User: How does an antibody grip a site where a greasy helical patch sits beside exposed acids and glycine-rich loops? The target is PA2024, an uncharacterized protein from Pseudomonas aeruginosa.

Target sequence: MSPTLTHLALHVPDLDACIAFYETFCGMRVIHRRPGKGSQIVWMAEPGQEQRFIFVIMPGGQPRNLASDDYSHFGFALSSRAAVDDLARRAEAAGCLVWAPRDEPYPVGYYCGLRDPAGNYVEFSYGQPLGPGSEALPIP

Starting antibody Fv: VH: EVTLKESGPALVKPTQTLTLTCTFSGFSLDNVYNGVGWIRQPPGKALEWLANIYFGDLKRYNPSLKNRLTISKDTSKNQVVLTMTNMDPVDTATYYCARRRSGQGSVWGQGTMVTVSS VL: DIQMTQSPSSLSASVGDRVTITCLASEDISKRLAWYQQKPGKAPKLLIYAADKLYSGVPSRFSGSGSGTDYTLTISSLQPEDFATYYCQQSLSSVLTFGGGTKVEIK

Advisor: It has to combine nonpolar packing with partners for charges and bare backbone. All structures and binding outcomes here are computed, not measured. Binder residues are marked HC (heavy chain) or LC (light chain) and numbered sequentially along each chain; unmarked residues are the target's.

User: HC Phe55 rests against the target's Thr24, Phe25 and Ala94. Quick check on HC F55W: gain, loss or wash?

Advisor: A large predicted loss. No reliable binding pose emerges, perhaps because the indole is too bulky for this helical patch.

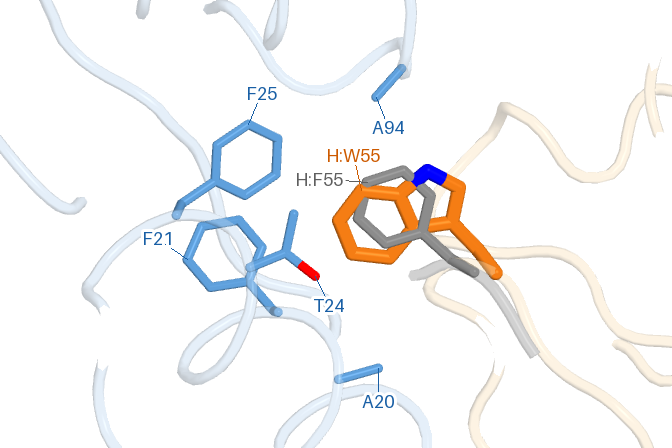
HC F55W near target Thr24, Phe25 and Ala94, with the old side chain gray, the new one orange and target residues blue. Dashes in these pictures mark polar contacts in a single prediction; the description keeps to bonds found in a majority of the models.

User: HC Asn31 touches Ala94, HC Gly56 grazes Thr24, LC Arg32 hydrogen-bonds to the backbone of Pro13, Gly60 and Gly61, and LC Leu92 meets Gly38, Ser39 and Pro59. Does HC N31L+G56D with LC R32G+L92Q undermine that?

Advisor: Yes, predicted binding is far worse, with no dependable pose. The blame cannot be assigned to any one mutation.

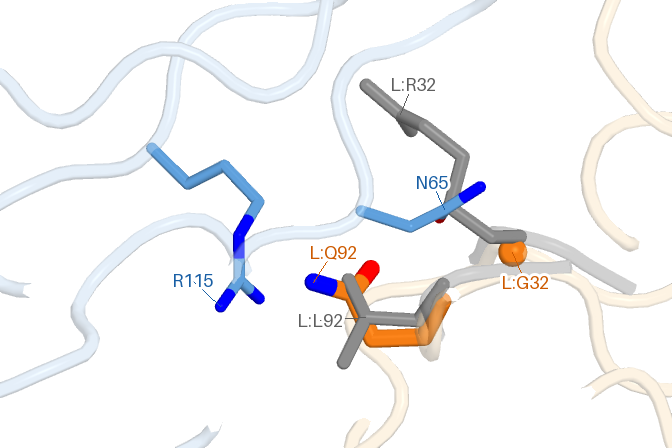
LC R32G+L92Q, with the old binder overlaid on the new pose and target Asn65 and Arg115 drawn.

User: HC Ser102 hydrogen-bonds to Asp14. With HC S102R, would the binder hold on more firmly?

Advisor: No, about as firmly in the model. The arginine reaches Pro63 and the HC Gly103 backbone bonds to Asp14, but HC Arg100 loses its salt bridge to that acid. These changes may cancel.

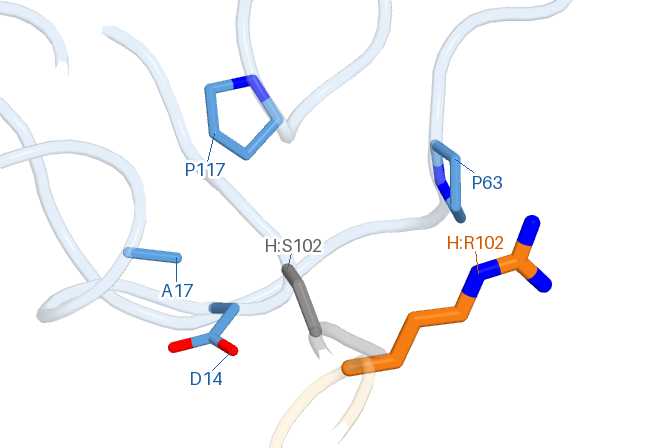
HC S102R beside target Asp14 and Pro63.

User: Would binding be better or worse after HC S102A, which removes the hydroxyl that bonds to Asp14?

Advisor: Better, by prediction, so this candidate becomes the incumbent, the design that mutations now build on. Alanine still lies against Asp14, and the HC Gly103 backbone supplies a hydrogen bond instead. A small side chain may allow this without disturbing the HC Arg100 salt bridge.

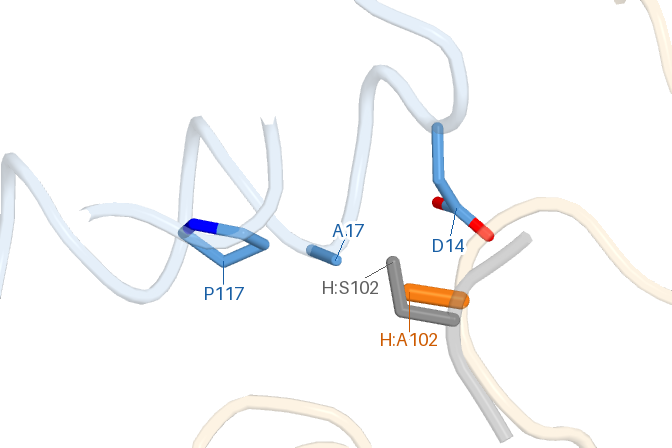
HC S102A beside target Asp14, Ala17 and Pro117.

User: Is it true that HC R100Y, replacing the arginine in that salt bridge, would leave binding unaffected?

Advisor: No, predicted binding drops. Tyrosine hydrogen-bonds to Asp14 but offers no countercharge, and the HC Gly103 bond disappears too. Losing both may be the cost, since HC S102R gives up the bridge without a net penalty.

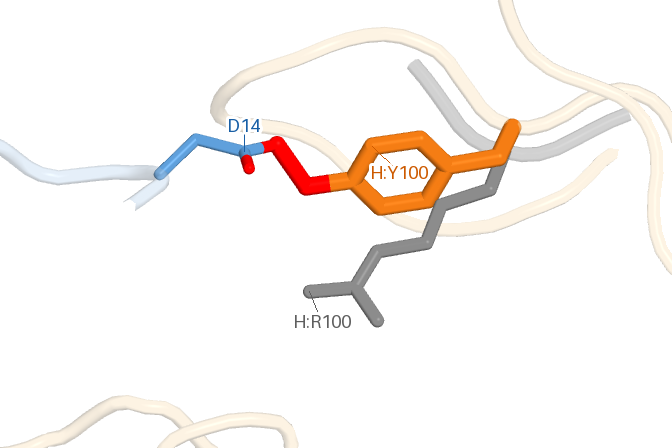
HC R100Y beside target Asp14.

User: HC Val32 nestles among Phe21, Cys96 and Pro117, and its backbone bonds to that of Ala94. Is HC V32W a gain, a loss or a wash?

Advisor: A large predicted loss, leaving no trustworthy pose. A recess that fits valine probably cannot take tryptophan.

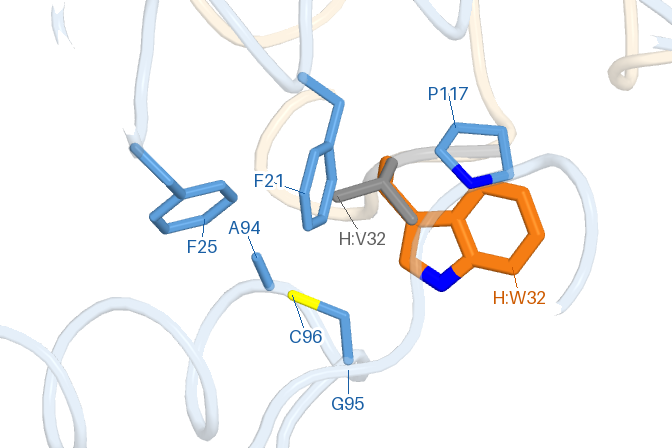
HC V32W among target Phe21, Phe25, Cys96 and Pro117.

User: HC Arg101 has no steady contact, HC Ala102 touches Asp14, LC Arg32 bonds to the Gly60 backbone, and LC Ser93 grazes Gln40. Does HC R101Y+A102S with LC R32Y+S93D undermine the incumbent?

Advisor: No, it keeps pace in the predictions, though it is not adopted. LC Tyr32 lies on Pro59 and Gly60 and bonds to that loop's backbone, while the other new residues make little or no contact. This may offset losing the HC Arg100 salt bridge.

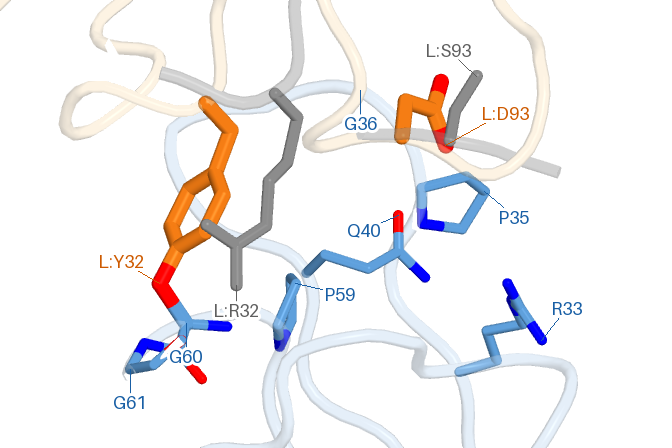
LC R32Y+S93D near target Gln40, Pro59, Gly60 and Gly61.

User: LC Leu92 sits against Ser39 and Pro59. Would LC L92Y give a firmer hold?

Advisor: Yes, a far firmer predicted hold, making this the incumbent. Tyrosine spans Gln40 and Pro59, and the LC Ser94 backbone gains a bond to Gln40 as contacts with Gly38 fall away. The loop may seat better, though these contacts hardly explain so large a gain.

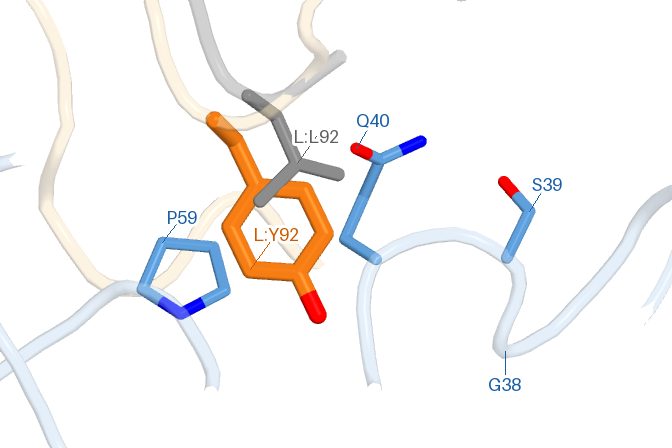
LC L92Y beside target Gly38, Ser39, Gln40 and Pro59.

User: LC Arg32 now touches Pro59 and Gly60 and bonds to the backbone of Pro13 and Gly61. Is binding better or worse after LC R32Q?

Advisor: Neither, it is expected to be similar, and the incumbent stays. Glutamine keeps the Gly60 contact and Gly61 bond, suggesting that this loop needs no positive charge.

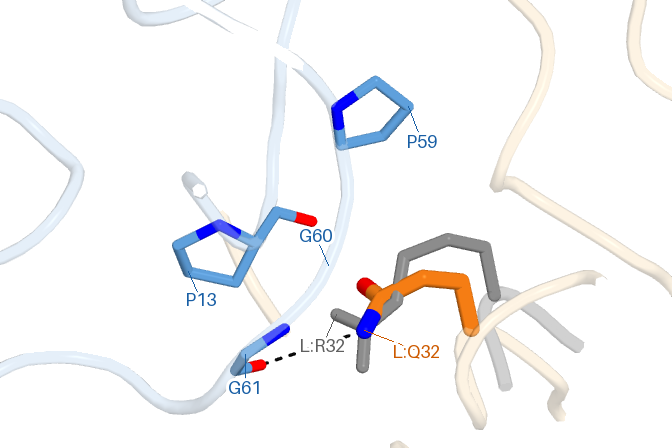
LC R32Q beside target Pro13, Pro59, Gly60 and Gly61.

User: Would HC F55S, taking the ring away from Thr24, Phe25 and Ala94, leave binding unaffected?

Advisor: No, predicted binding falls steeply, and the pose becomes uncertain. Since tryptophan also fails, the patch seems to need a nonpolar group of about phenylalanine's size.

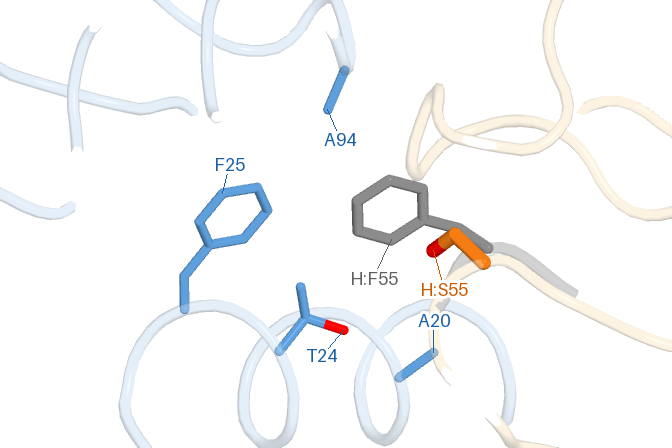
HC F55S near target Ala20, Thr24, Phe25 and Ala94.

User: LC Tyr92 covers Gln40 and Pro59. Quick check on LC Y92S: gain, loss or wash?

Advisor: A predicted wash, so tyrosine stays. Serine only brushes the target, but LC Glu27 bonds to Gln40, and LC Asp28 and LC Ser30 regain Gly38. That neighboring binder loop may compensate for the missing ring.

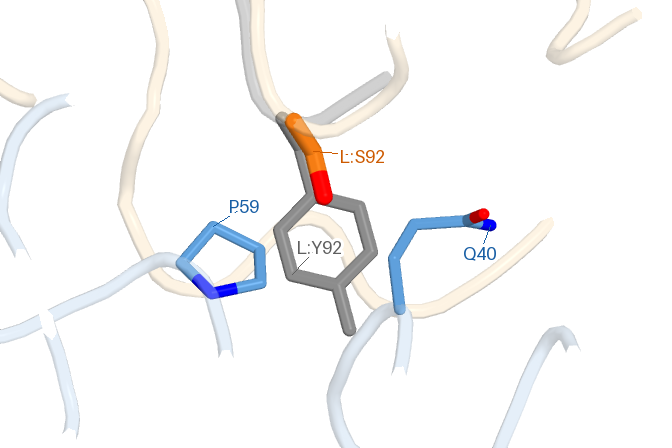
LC Y92S beside target Gln40 and Pro59.

User: HC Gly35 and LC Leu96 have no steady target contact, HC Gly56 grazes Thr24, and LC Arg32 bonds to Pro13 and Gly61. Does HC G35S+G56N with LC R32Q+L96W undermine what the incumbent does well?

Advisor: No, it builds on it slightly in the predictions, and all four mutations carry forward. HC Asn56 hydrogen-bonds to Thr24 and the Ala20 backbone, LC Gln32 keeps the Gly61 bond, and HC Ser35 and LC Trp96 make no lasting contact. Nearby, HC Tyr33 gains Cys96 and a bond to the Arg115 backbone. The asparagine plausibly helps, but its effect is not isolated.

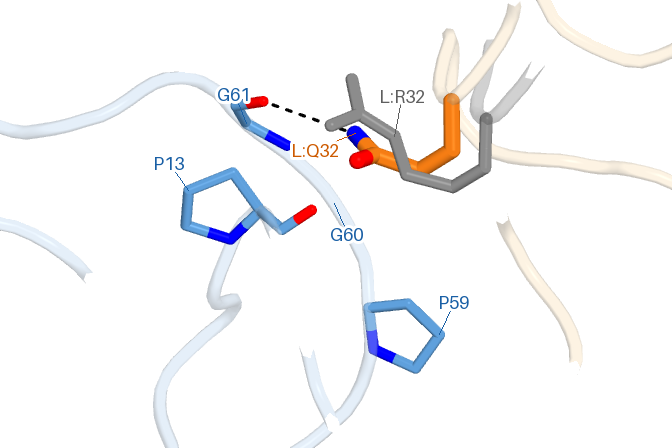
LC R32Q near target Pro13, Pro59, Gly60 and Gly61.

User: HC Asn31 now only skims Ala94 and Gly95. With HC N31Y, would the binder hold more firmly?

Advisor: No, slightly less firmly in the model. Tyrosine lies against both residues, while LC Ser94 loses a bond to Arg33. The local contacts do not explain the dip.

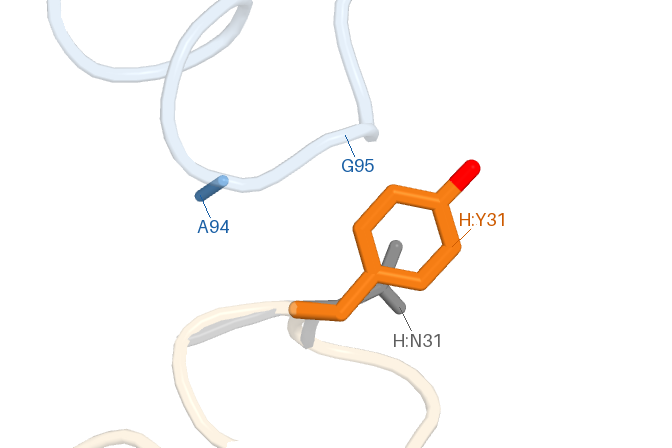
HC N31Y beside target Ala94 and Gly95.

User: HC Asp30 and HC Asn31 skim Ala94, HC Tyr33 engages Cys96, Arg115 and Pro117, and HC Arg100 pairs with Asp14. Better or worse after HC D30M+N31T+Y33Q+R100M?

Advisor: Worse, by prediction. HC Thr31 meets Ala94, but HC Met30 stays peripheral, HC Gln33 scarcely reaches Pro117, and HC Met100 has no steady partner. Losing the ring and the charge probably hurts, though their shares are unknown.

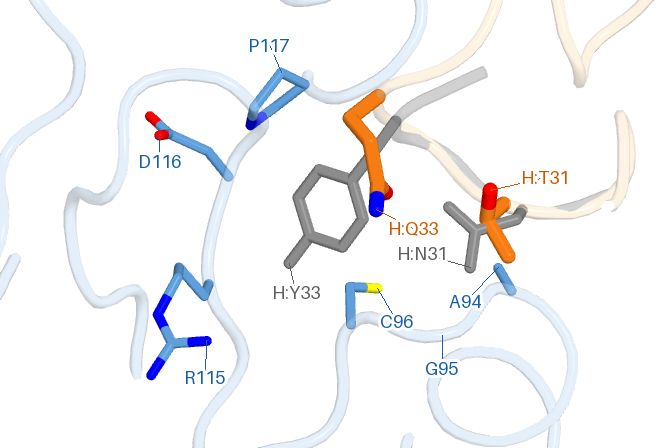
HC N31T+Y33Q near target Ala94, Cys96, Arg115 and Pro117.

User: HC Asn56 bonds to Ala20 and Thr24, LC Gln32 bonds to Gly61, and LC Tyr92 and LC Ser93 touch Gln40. Is it true that HC N56G with LC Q32Y+Y92L+S93D would leave binding unaffected?

Advisor: No, computed binding drops. LC Tyr32 bonds to the backbone from Val12 to Leu15 and LC Leu92 keeps Gln40 and Pro59, but HC Gly56 and LC Asp93 make only glancing contact. The lost HC Asn56 bonds may contribute, as may HC Tyr33 releasing Cys96 and Arg115.

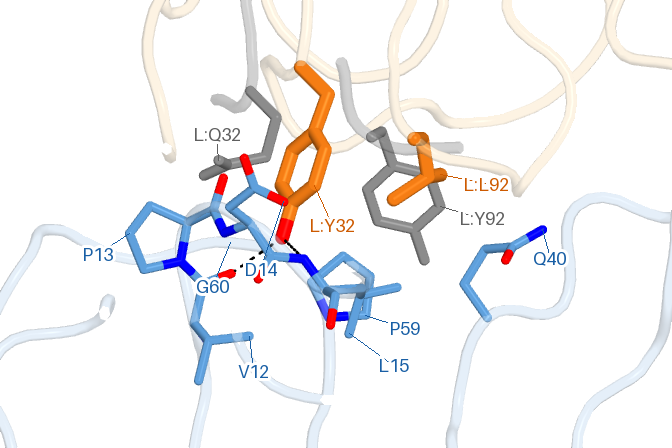
LC Q32Y+Y92L near target Val12 to Leu15, Gln40 and Pro59.

User: And LC Y92L alone, replacing the ring on Gln40 and Pro59: gain, loss or wash?

Advisor: A predicted wash, and the incumbent stays. Leucine meets Gly38, Ser39 and Pro59, while LC Glu27 and LC Ser30 gain bonds to target backbone. Tyrosine's earlier advantage apparently depends on the surrounding sequence.

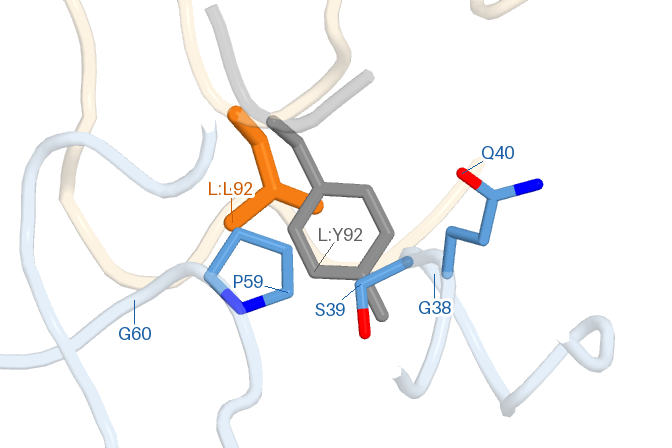
LC Y92L beside target Gly38, Ser39, Gln40 and Pro59.

User: LC Gln32 touches Gly60 and bonds to the Gly61 backbone. Does LC Q32L undermine the incumbent?

Advisor: No, it keeps pace in the model without displacing it. Leucine rests on Pro13, Pro59 and Gly60, so nonpolar packing seems able to replace the hydrogen bond.

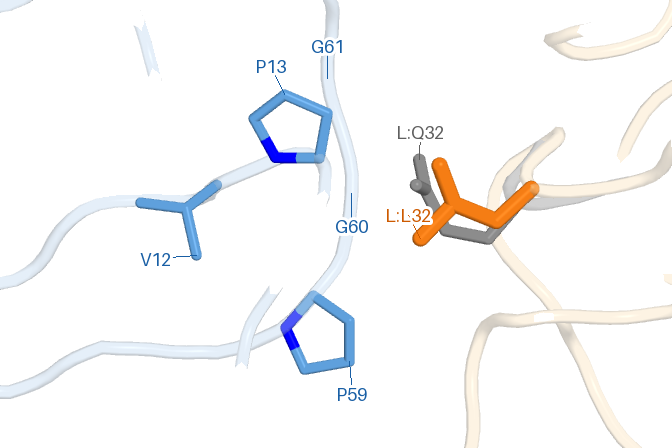
LC Q32L beside target Pro13, Pro59, Gly60 and Gly61.

User: In this incumbent, would LC Y92S, again removing the ring from Gln40 and Pro59, tighten the hold?

Advisor: No, the predicted hold is about as firm, and tyrosine remains. Serine hydrogen-bonds to Gly38 and Ser39, and LC Asp28 forms a salt bridge with Lys37. Polar contacts appear to make up for lost packing.

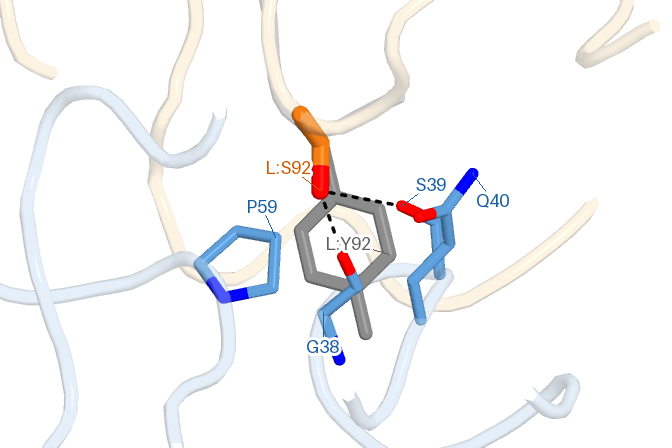
LC Y92S beside target Gly38, Ser39, Gln40 and Pro59.

User: HC Tyr54 lies on Asp16 and Ala17, LC Ser30 skims the Gly60 loop, LC Gln32 bonds to it, and LC Tyr92 covers Gln40 and Pro59. Better or worse after HC Y54L with LC S30Y+Q32N+Y92G?

Advisor: Worse, according to the prediction. HC Leu54 keeps only Asp16, and LC Tyr30 takes over Gln40 and Pro59, while LC Asn32 and LC Gly92 hardly engage. HC Val32 and HC Tyr33 also lose contacts, so looser heavy-chain packing may be responsible, though no single mutation is implicated.

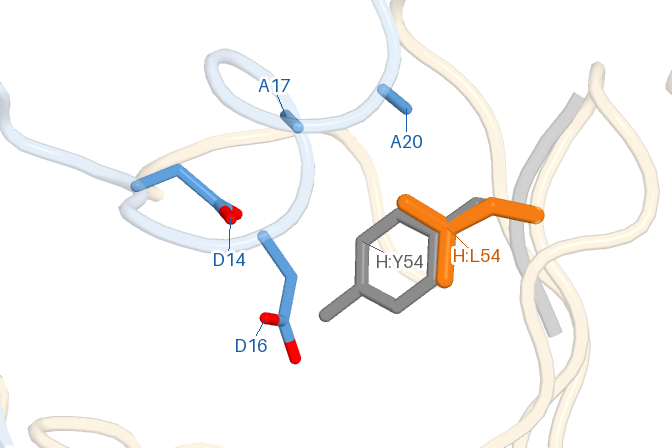
HC Y54L near target Asp14, Asp16, Ala17 and Ala20.

User: Which candidate comes out best overall?

Advisor: The one carrying HC G35S+G56N+S102A and LC R32Q+L92Y+L96W. It is predicted to bind far better than the start, with a confidently modelled interface.

Final sequence: VH: EVTLKESGPALVKPTQTLTLTCTFSGFSLDNVYNSVGWIRQPPGKALEWLANIYFNDLKRYNPSLKNRLTISKDTSKNQVVLTMTNMDPVDTATYYCARRRAGQGSVWGQGTMVTVSS VL: DIQMTQSPSSLSASVGDRVTITCLASEDISKQLAWYQQKPGKAPKLLIYAADKLYSGVPSRFSGSGSGTDYTLTISSLQPEDFATYYCQQSYSSVWTFGGGTKVEIK

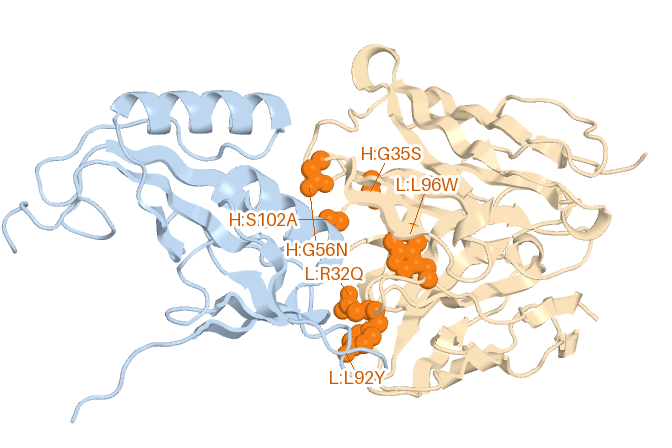
The whole final complex, with the target pale blue, the binder pale orange and side chains that differ from the start as orange spheres.

User: So what does this target want from a binder?

Advisor: The predictions favor closely sized nonpolar side chains on the patch around Phe21 and Phe25, namely HC Val32 and HC Phe55. Beside them, the modelled interface has aromatic HC Tyr33 on Cys96 and Pro117 and polar HC Asn56 at Ala20 and Thr24, though neither is tested alone.

At Asp14, they favor positive HC Arg100 with small HC Ala102. Asp16 is met by HC Tyr54, HC Leu58, a salt bridge from HC Arg60 and a hydrogen bond from LC Ser94, whose individual worth is unknown.

The glycine-rich loops look more forgiving. LC position 32 accepts arginine, glutamine or leucine. Tyrosine at LC position 92 brings a large predicted gain when introduced, yet serine and, in the final background, leucine do about as well.

The predictions argue against tryptophan at HC position 32 or 55, shrinking HC Phe55 to serine, replacing HC Arg100 with a neutral residue, and assuming that extra contact, as with HC N31Y, means tighter binding.